The target is small ribosomal subunit protein bS20 from an Alphaproteobacteria bacterium.

Target sequence: MADHKSALKRIRQTKVRTARNKDRISRIRTFIKKFISSLGSKDANATFKAAQSEIQRGVTKGVLHKNTAGRKISRLNKMLKASEVK

Starting nanobody, numbered sequentially along its chain: DVQLVESGGGLVQPGGSLRLSCAASGDFLYIEDAGWYRQAPGKQRELVATITILGRTNYADSVKGRFTISRDNAKNTVYLQMNSLRPEDTAVYYCNAEFPLIHSGLENYWGQGTLVTVSS

Folding the sequences together gives this model.
Amino acid sequence: MADHKSALKRIRQTKVRTARNKDRISRIRTFIKKFISSLGSKDANATFKAAQSEIQRGVTKGVLHKNTAGRKISRLNKMLKASEVK
Amino acid sequence: DVQLVESGGGLVQPGGSLRLSCAASGDFLYIEDAGWYRQAPGKQRELVATITILGRTNYADSVKGRFTISRDNAKNTVYLQMNSLRPEDTAVYYCNAEFPLIHSGLENYWGQGTLVTVSS
């Protein structure tokens, strides 16, 4: 009986944590999409910095490892530079 | 988990046009580079067209001037506009794209294919 009630609490806590992580990932994806759509425009630098900040927040919130976040940011920066050269 | 779903195939007369769509869904950040491939019965799968994230395109010689690849990054969709279709364009058309995943690097996924039949 006690294990059943503890299991129900863990199920509820897992659902809340999963939803928050999904929201953080969705937010990161949204900011990256904004950056991608801005490539080649004057807004590209500002949207890059916003996407970088959200990816770094993913590390702070425990959604991403810092090395993975660093690789994502580096790839976006390469896109930014390539879009400036044509 | 990433899924690519092609649509827009069908039966068309020589000289006709079709527009193929490849819609991406699943756990990815964006579509990196993408391409269309085709496989006719008894033949090897061949490259038709590619497009980079920045919009740079490349085409097989057999389709240059007739086919146009494009993308809509907001809709996670890649397109192939096929004009002046010929019987030799008859094939199953496949979409392939690279996807950066949230916890890993780039991975490639294939769609299931859509049949295009150009019948004289």
């Amino acid at each position: 009986m006690a294990d059943h009630k503890s299991a129900l609490k863990r199920i509820r806590q897992t659902k809340v944590r999963t939803a928050r992580n999904k929201d953080r990932i969705s937010r990161i994806r949204t900011f990256i999409k904004k950056f991608i759509s801005s490539l080649g425009s004057k807004d590209a630098n500002a949207t890059f910095k916003a996407a970088q900040s959200e990816i770094q927040r993913g590390v702070t919130k425990g959604v991403l490892h810092k090395n993975t976040a660093g690789r994502k940011i580096s790839r976006l920066n390469k896109m930014l530079k390539a879009s400036e050269v044509k | 988990d990433v899924q690519l779903v092609e649509s827009g195939g069908g039966l068309v007369q020589p000289g006709g046009s079709l527009r193929l769509s490849c819609a991406a869904s699943g756990d990815f950040l964006y579509i990196e580079d993408a391409g269309w491939y085709r496989q006719a019965p008894g033949k090897q799968r061949e490259l038709v067209a590619t497009i980079t994230i920045l919009g740079r395109t490349n085409y097989a010689d057999s389709v240059k001037g007739r086919f146009t690849i494009s993308r809509d990054n907001a809709k996670n969709t890649v397109y192939l506009q096929m004009n002046s279709l010929r019987p030799e364009d008859t094939a199953v058309y496949y979409c392939n794209a690279e996807f950066p995943l949230i916890h890993s690097g780039l991975e490639n996924y294939w769609g299931q294919g859509t049949l295009v039949t150009v019948s004289s």

The structures and binding effects described here may be plausible, but all are computed rather than measured.

## Y30L and H103A

The first mutant combines Y30L in CDR1 with H103A in CDR3, and its predicted affinity is far lower than that of the starting design, which remains the baseline. Y30 originally rests against target I32, L76 and M79, while H103 only grazes target V63, L64 and T68. The mutant cannot be placed reliably on the target. Losing the tyrosine ring is a plausible cause, but the changes are not separated.

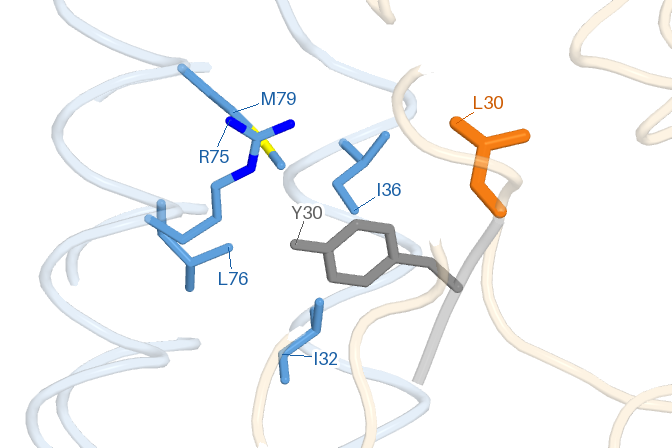
Y30L, with the old side chain in gray, the new one in orange, and target I32, I36, R75, L76 and M79 in blue. The close-ups each come from a single predicted structure, whose polar contacts are dashed; the text follows the consensus of the predictions, so the two can differ.

## Y30E and L54Y

Pairing Y30E with L54Y in CDR2 gives much lower predicted affinity. Glutamate brings a charge to the hydrophobic patch under Y30, and tyrosine adds bulk where L54 fits against target L39, A82 and S83. Either could explain why no dependable binding mode emerges.

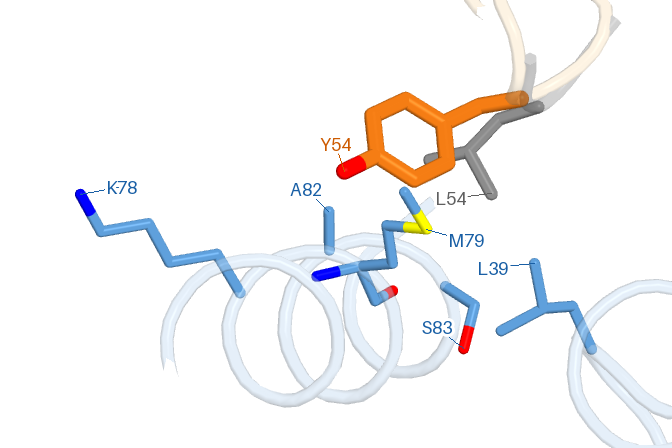
L54Y, laid onto the earlier design's pose, near target L39, A82 and S83.

## H103L

With H103L alone, predicted affinity is lower. Leucine skims target V63, L64 and T68 just as histidine does, so the contacts do not explain the loss.

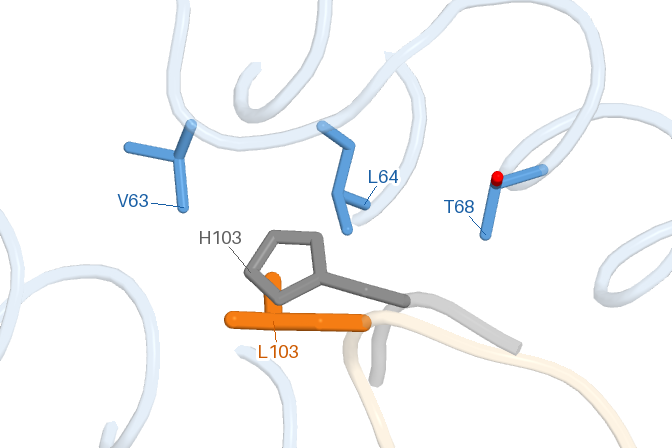
H103L beside target V63, L64 and T68.

## I53T and L101A

I53T in CDR2 and L101A in CDR3 together lower predicted affinity sharply. In the baseline, I53 lies against target I36 and M79, and the L101 backbone hydrogen-bonds to target K72. The mutant has no convincing bound arrangement. Alanine could in principle keep a backbone bond, which casts suspicion on the smaller, more polar threonine without proving it responsible.

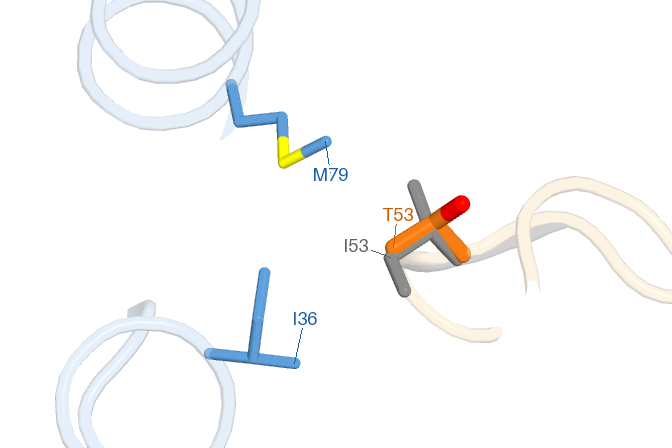
I53T, laid onto the earlier design's pose, with target I36 and M79.

## L29P

Predicted affinity is far lower for the CDR1 change L29P. The leucine contacts target I32 and K72, whereas the proline mutant finds no well-defined position on the target. Proline shortens the side chain's reach and restricts the backbone, so it may also disturb its CDR1 neighbours.

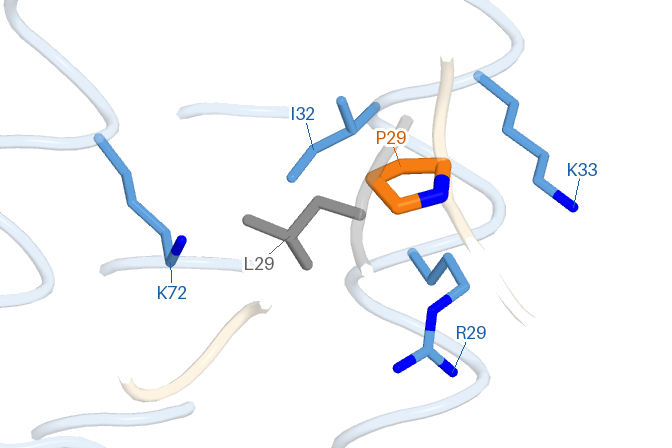
L29P among target R29, I32, K33 and K72.

## L29F and S104G

Combining L29F with S104G in CDR3 leaves predicted affinity about the same. F29 keeps the leucine's contacts and also reaches target I25, I28 and R29, while G104 preserves the backbone hydrogen bond to target K72. Binder N76 gains a hydrogen bond to target K33, but binder D27 loses its salt bridge to target R29. These gains and losses may cancel, and the starting design stays the baseline.

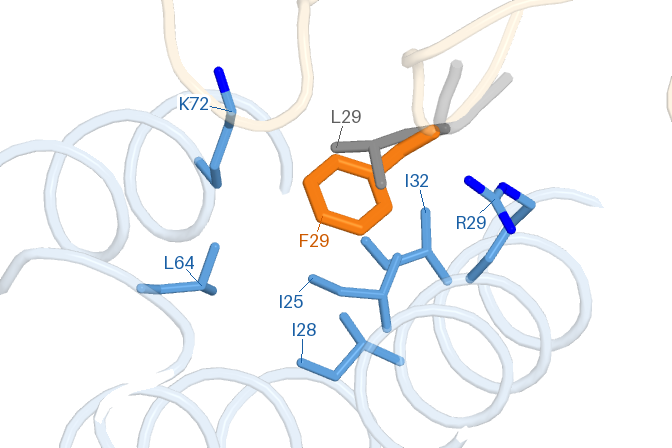
L29F with target I25, I28, R29, I32 and K72.

## F28V and P100D

The mutant carrying F28V in CDR1 and P100D in CDR3 has higher predicted affinity. Proline has no steady target contact, but aspartate forms a salt bridge with target K72. V28 gives up the backbone hydrogen bond to target R29 and only brushes that residue, while binder L29 settles against it. The new charge pair is the likelier benefit, although neither change is tested alone. Both enter the baseline.

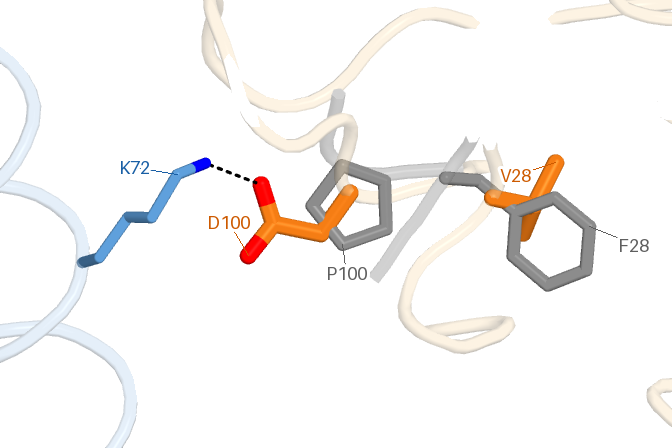
F28V and P100D, shown with target K72.

## L29F

On this baseline, L29F by itself makes predicted affinity far lower. The ring again reaches target I25 and I28, and binder D27 again loses its salt bridge to target R29. New backbone hydrogen bonds link binder V28 to target R29 and binder A74 to target K33. The trade resembles the earlier, neutral one, so contacts alone do not explain the drop; the different baseline or the absence of S104G may matter.

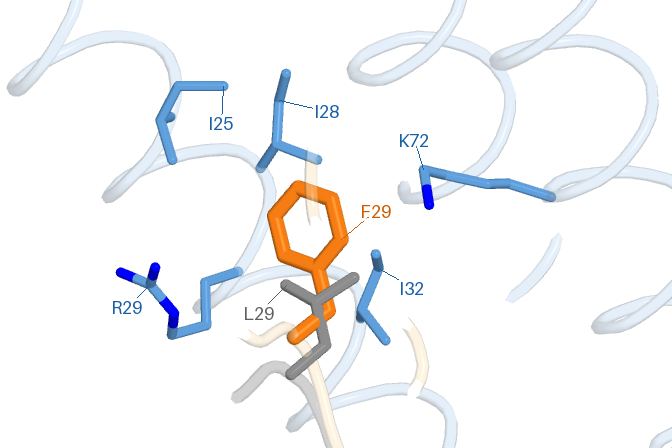
L29F surrounded by target I25, I28, R29, I32 and K72.

## L101F and L106F

Two CDR3 changes, L101F and L106F, result in lower predicted affinity. Position 101 retains its backbone bond to target K72, position 106 still leans on target R75, and binder E98 gains a salt bridge to that arginine. Nothing in these contacts accounts for the decline, and both leucines stay.

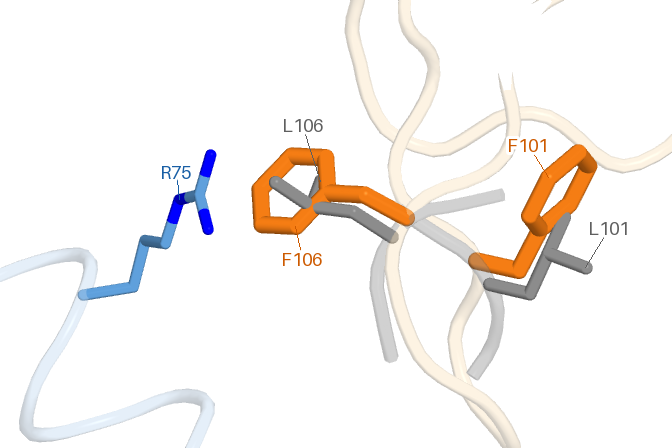
L101F and L106F, shown with target R75.

## Y30A and L54H

Predicted affinity falls steeply when Y30A accompanies L54H. Alanine removes the ring that covers target I32, I36, L76 and M79, and histidine puts a polar group where leucine meets target L39, A82 and S83. The modelled complex becomes uncertain, plausibly because hydrophobic contact is lost at one or both sites.

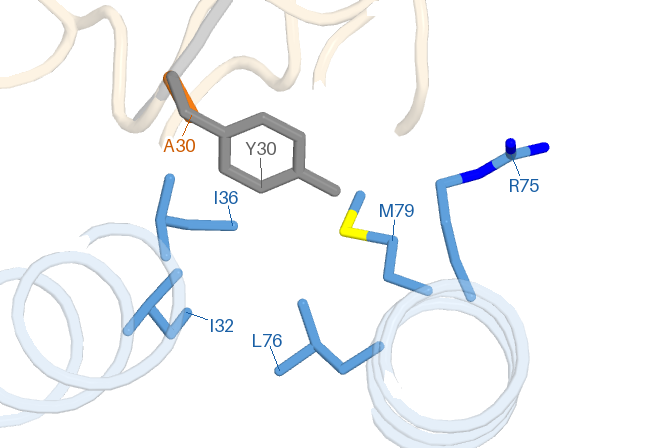
Y30A, laid onto the earlier design's pose, facing target I32, I36, L76 and M79.

## L29Q and I53Y

For L29Q with I53Y, predicted affinity is much lower. Glutamine makes position 29 polar where leucine lies along target R29, I32 and K72, and tyrosine may be too large for the isoleucine's place against target I36 and M79. With no trustworthy structure for the mutant, both explanations remain tentative.

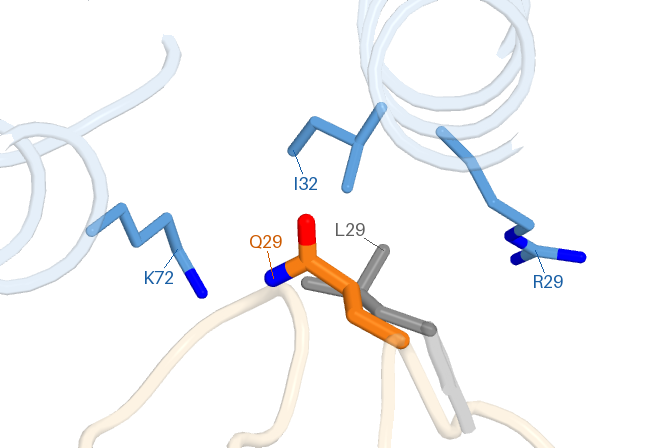
L29Q near target R29, I32 and K72.

## E32Y

The single CDR1 change E32Y raises predicted affinity. Glutamate makes only glancing contact with target R75 and M79, whereas tyrosine sits against both, probably because its broad ring suits the flat arginine group and the nonpolar methionine. The gain comes even though binder L29 loses contact with target I32 and K72, and binder I53 with target I36. Y32 joins the baseline.

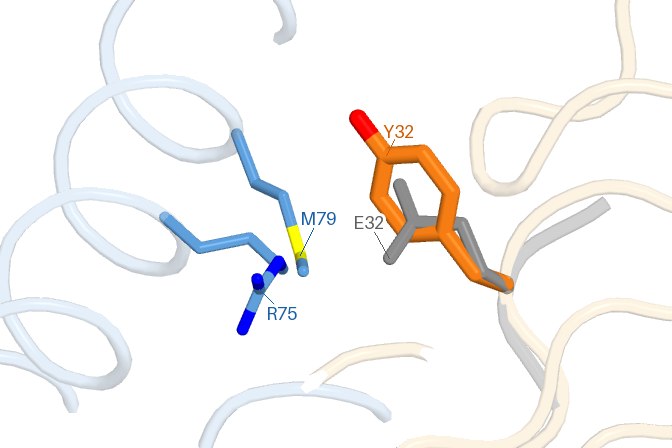
E32Y beside target R75 and M79.

## V28F and Y32D

V28F restores the original phenylalanine while Y32D replaces the new tyrosine, and predicted affinity is higher again. F28 recovers its backbone hydrogen bond to target R29, and D32 exchanges ring packing for a salt bridge with target R75. Binder L29 and I53 regain target K72 and I36 respectively, and binder R56 hydrogen-bonds to the backbone of target A82.

In return, binder D100 loses a salt bridge it had also formed with target R75, and binder N73 and I102 part from target I36 and L64 respectively. The credit cannot be divided between the changes, and both are carried forward.

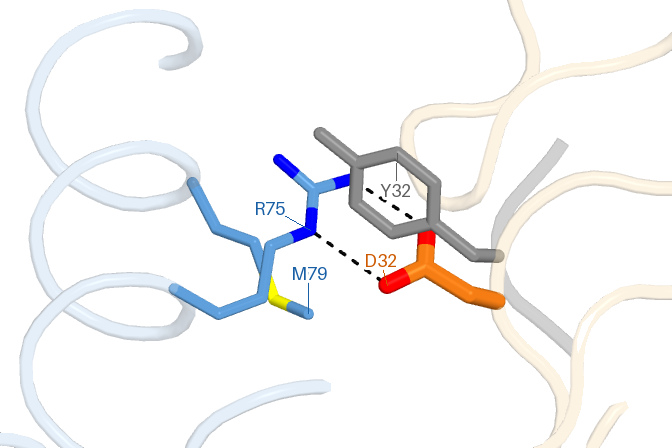
Y32D beside target R75 and M79.

## D32Y and S104G

With D32Y and S104G, predicted affinity is essentially unchanged. Tyrosine again lies against target R75 and M79, and G104 keeps the backbone bond to target K72. Target R75 loses its salt bridge to binder D32 but gains one to D100, along with contact from L106. This suggests that the arginine can be satisfied in more than one way. The baseline keeps D32 and S104.

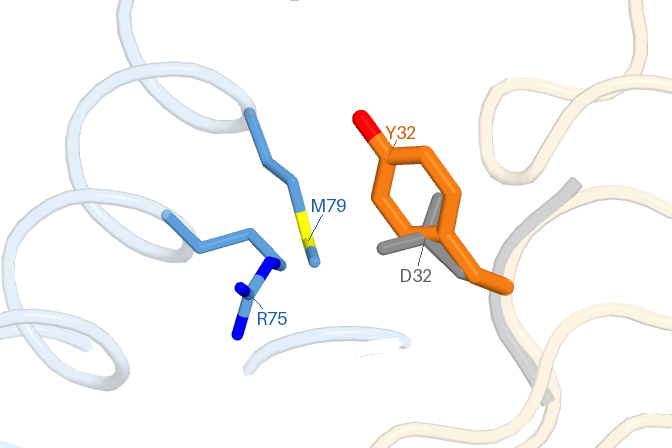
D32Y with target R75 and M79.

## Y30Q and R56W

Y30Q together with R56W in CDR2 yields far lower predicted affinity. Glutamine hardly engages target I32, I36 and M79, which the tyrosine covers. Tryptophan loses the arginine's hydrogen bond to target A82 and finds no lasting contact of its own. Either loss could matter, and new contact between binder L106 and target R75 does not compensate.

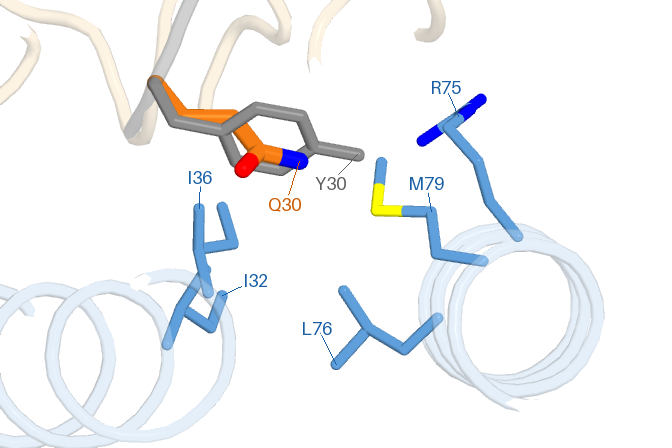
Y30Q facing target I32, I36, L76 and M79.

## H103Y

H103Y makes no appreciable difference to predicted affinity. Both rings touch target I25, V63, L64 and T68 only lightly. Since leucine fared worse here on an earlier baseline, a flat ring with a polar group may suit this position. Histidine is retained.

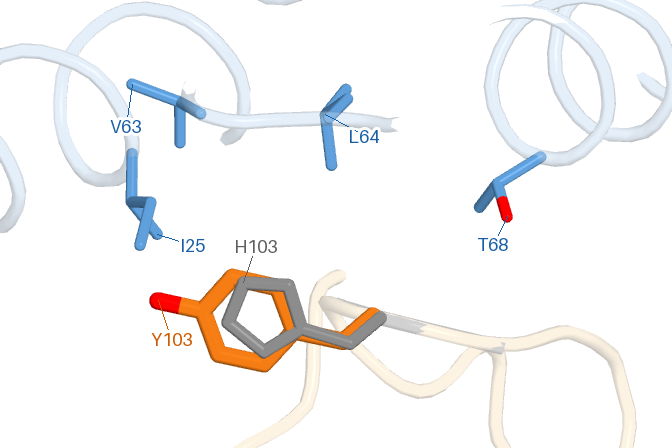
H103Y near target I25, V63, L64 and T68.

## I53D and R56K

The CDR2 pair I53D and R56K leaves predicted affinity far below the baseline. Aspartate puts a charge where isoleucine meets the nonpolar target residues I36 and M79, and lysine may not reproduce the arginine's bond to target A82. The mutant has no reliable placement, so these causes are inferred.

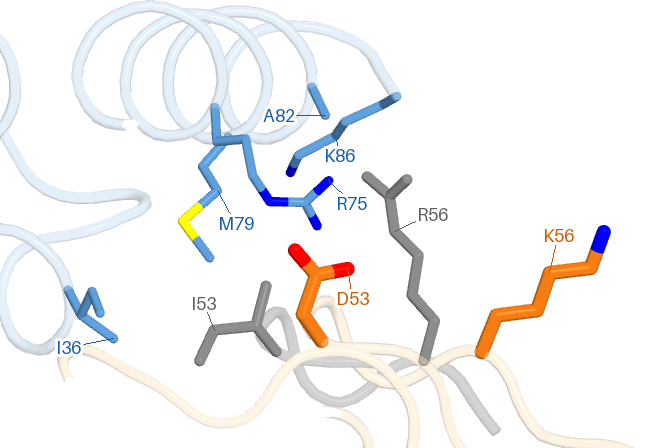
I53D and R56K with target I36, M79, A82 and K86.

## The best design and what the target favors

The best design is the baseline reached with V28F and Y32D. It differs from the start only by E32D and P100D, has far higher predicted affinity, and its interface is modelled with confidence.

Final sequence: DVQLVESGGGLVQPGGSLRLSCAASGDFLYIDDAGWYRQAPGKQRELVATITILGRTNYADSVKGRFTISRDNAKNTVYLQMNSLRPEDTAVYYCNAEFDLIHSGLENYWGQGTLVTVSS

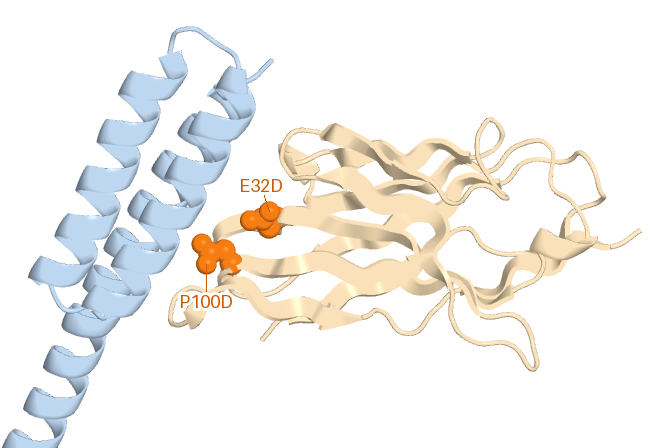
The whole final complex, with the target in pale blue, the binder in pale orange, and side chains that differ from the start as orange spheres.

The predictions favor a binder that covers the hydrophobic face of the target's helices and offers acidic partners to the basic residues nearby. The cover comes from aromatic Y30 and aliphatic I53 over the target's I32, I36 and M79 patch, with L54 at target L39 and I102 at target I25. Binder D27, D32 and D100 pair with target R29, R75 and K72 respectively, and tyrosine appears to be a workable alternative at position 32.

Backbone hydrogen bonds from binder F28 to target R29, and from binder L101 and S104 to target K72, support this arrangement, as does the bond from binder R56 to target A82. Leucine is the safest choice at binder position 29, and histidine or tyrosine at 103.

The predictions argue against proline or phenylalanine at binder position 29 and against enlarging L101 and L106 together. They also discourage removing the ring at 30 or placing polar, charged or bulkier side chains at 53 and 54, although that evidence comes entirely from paired changes.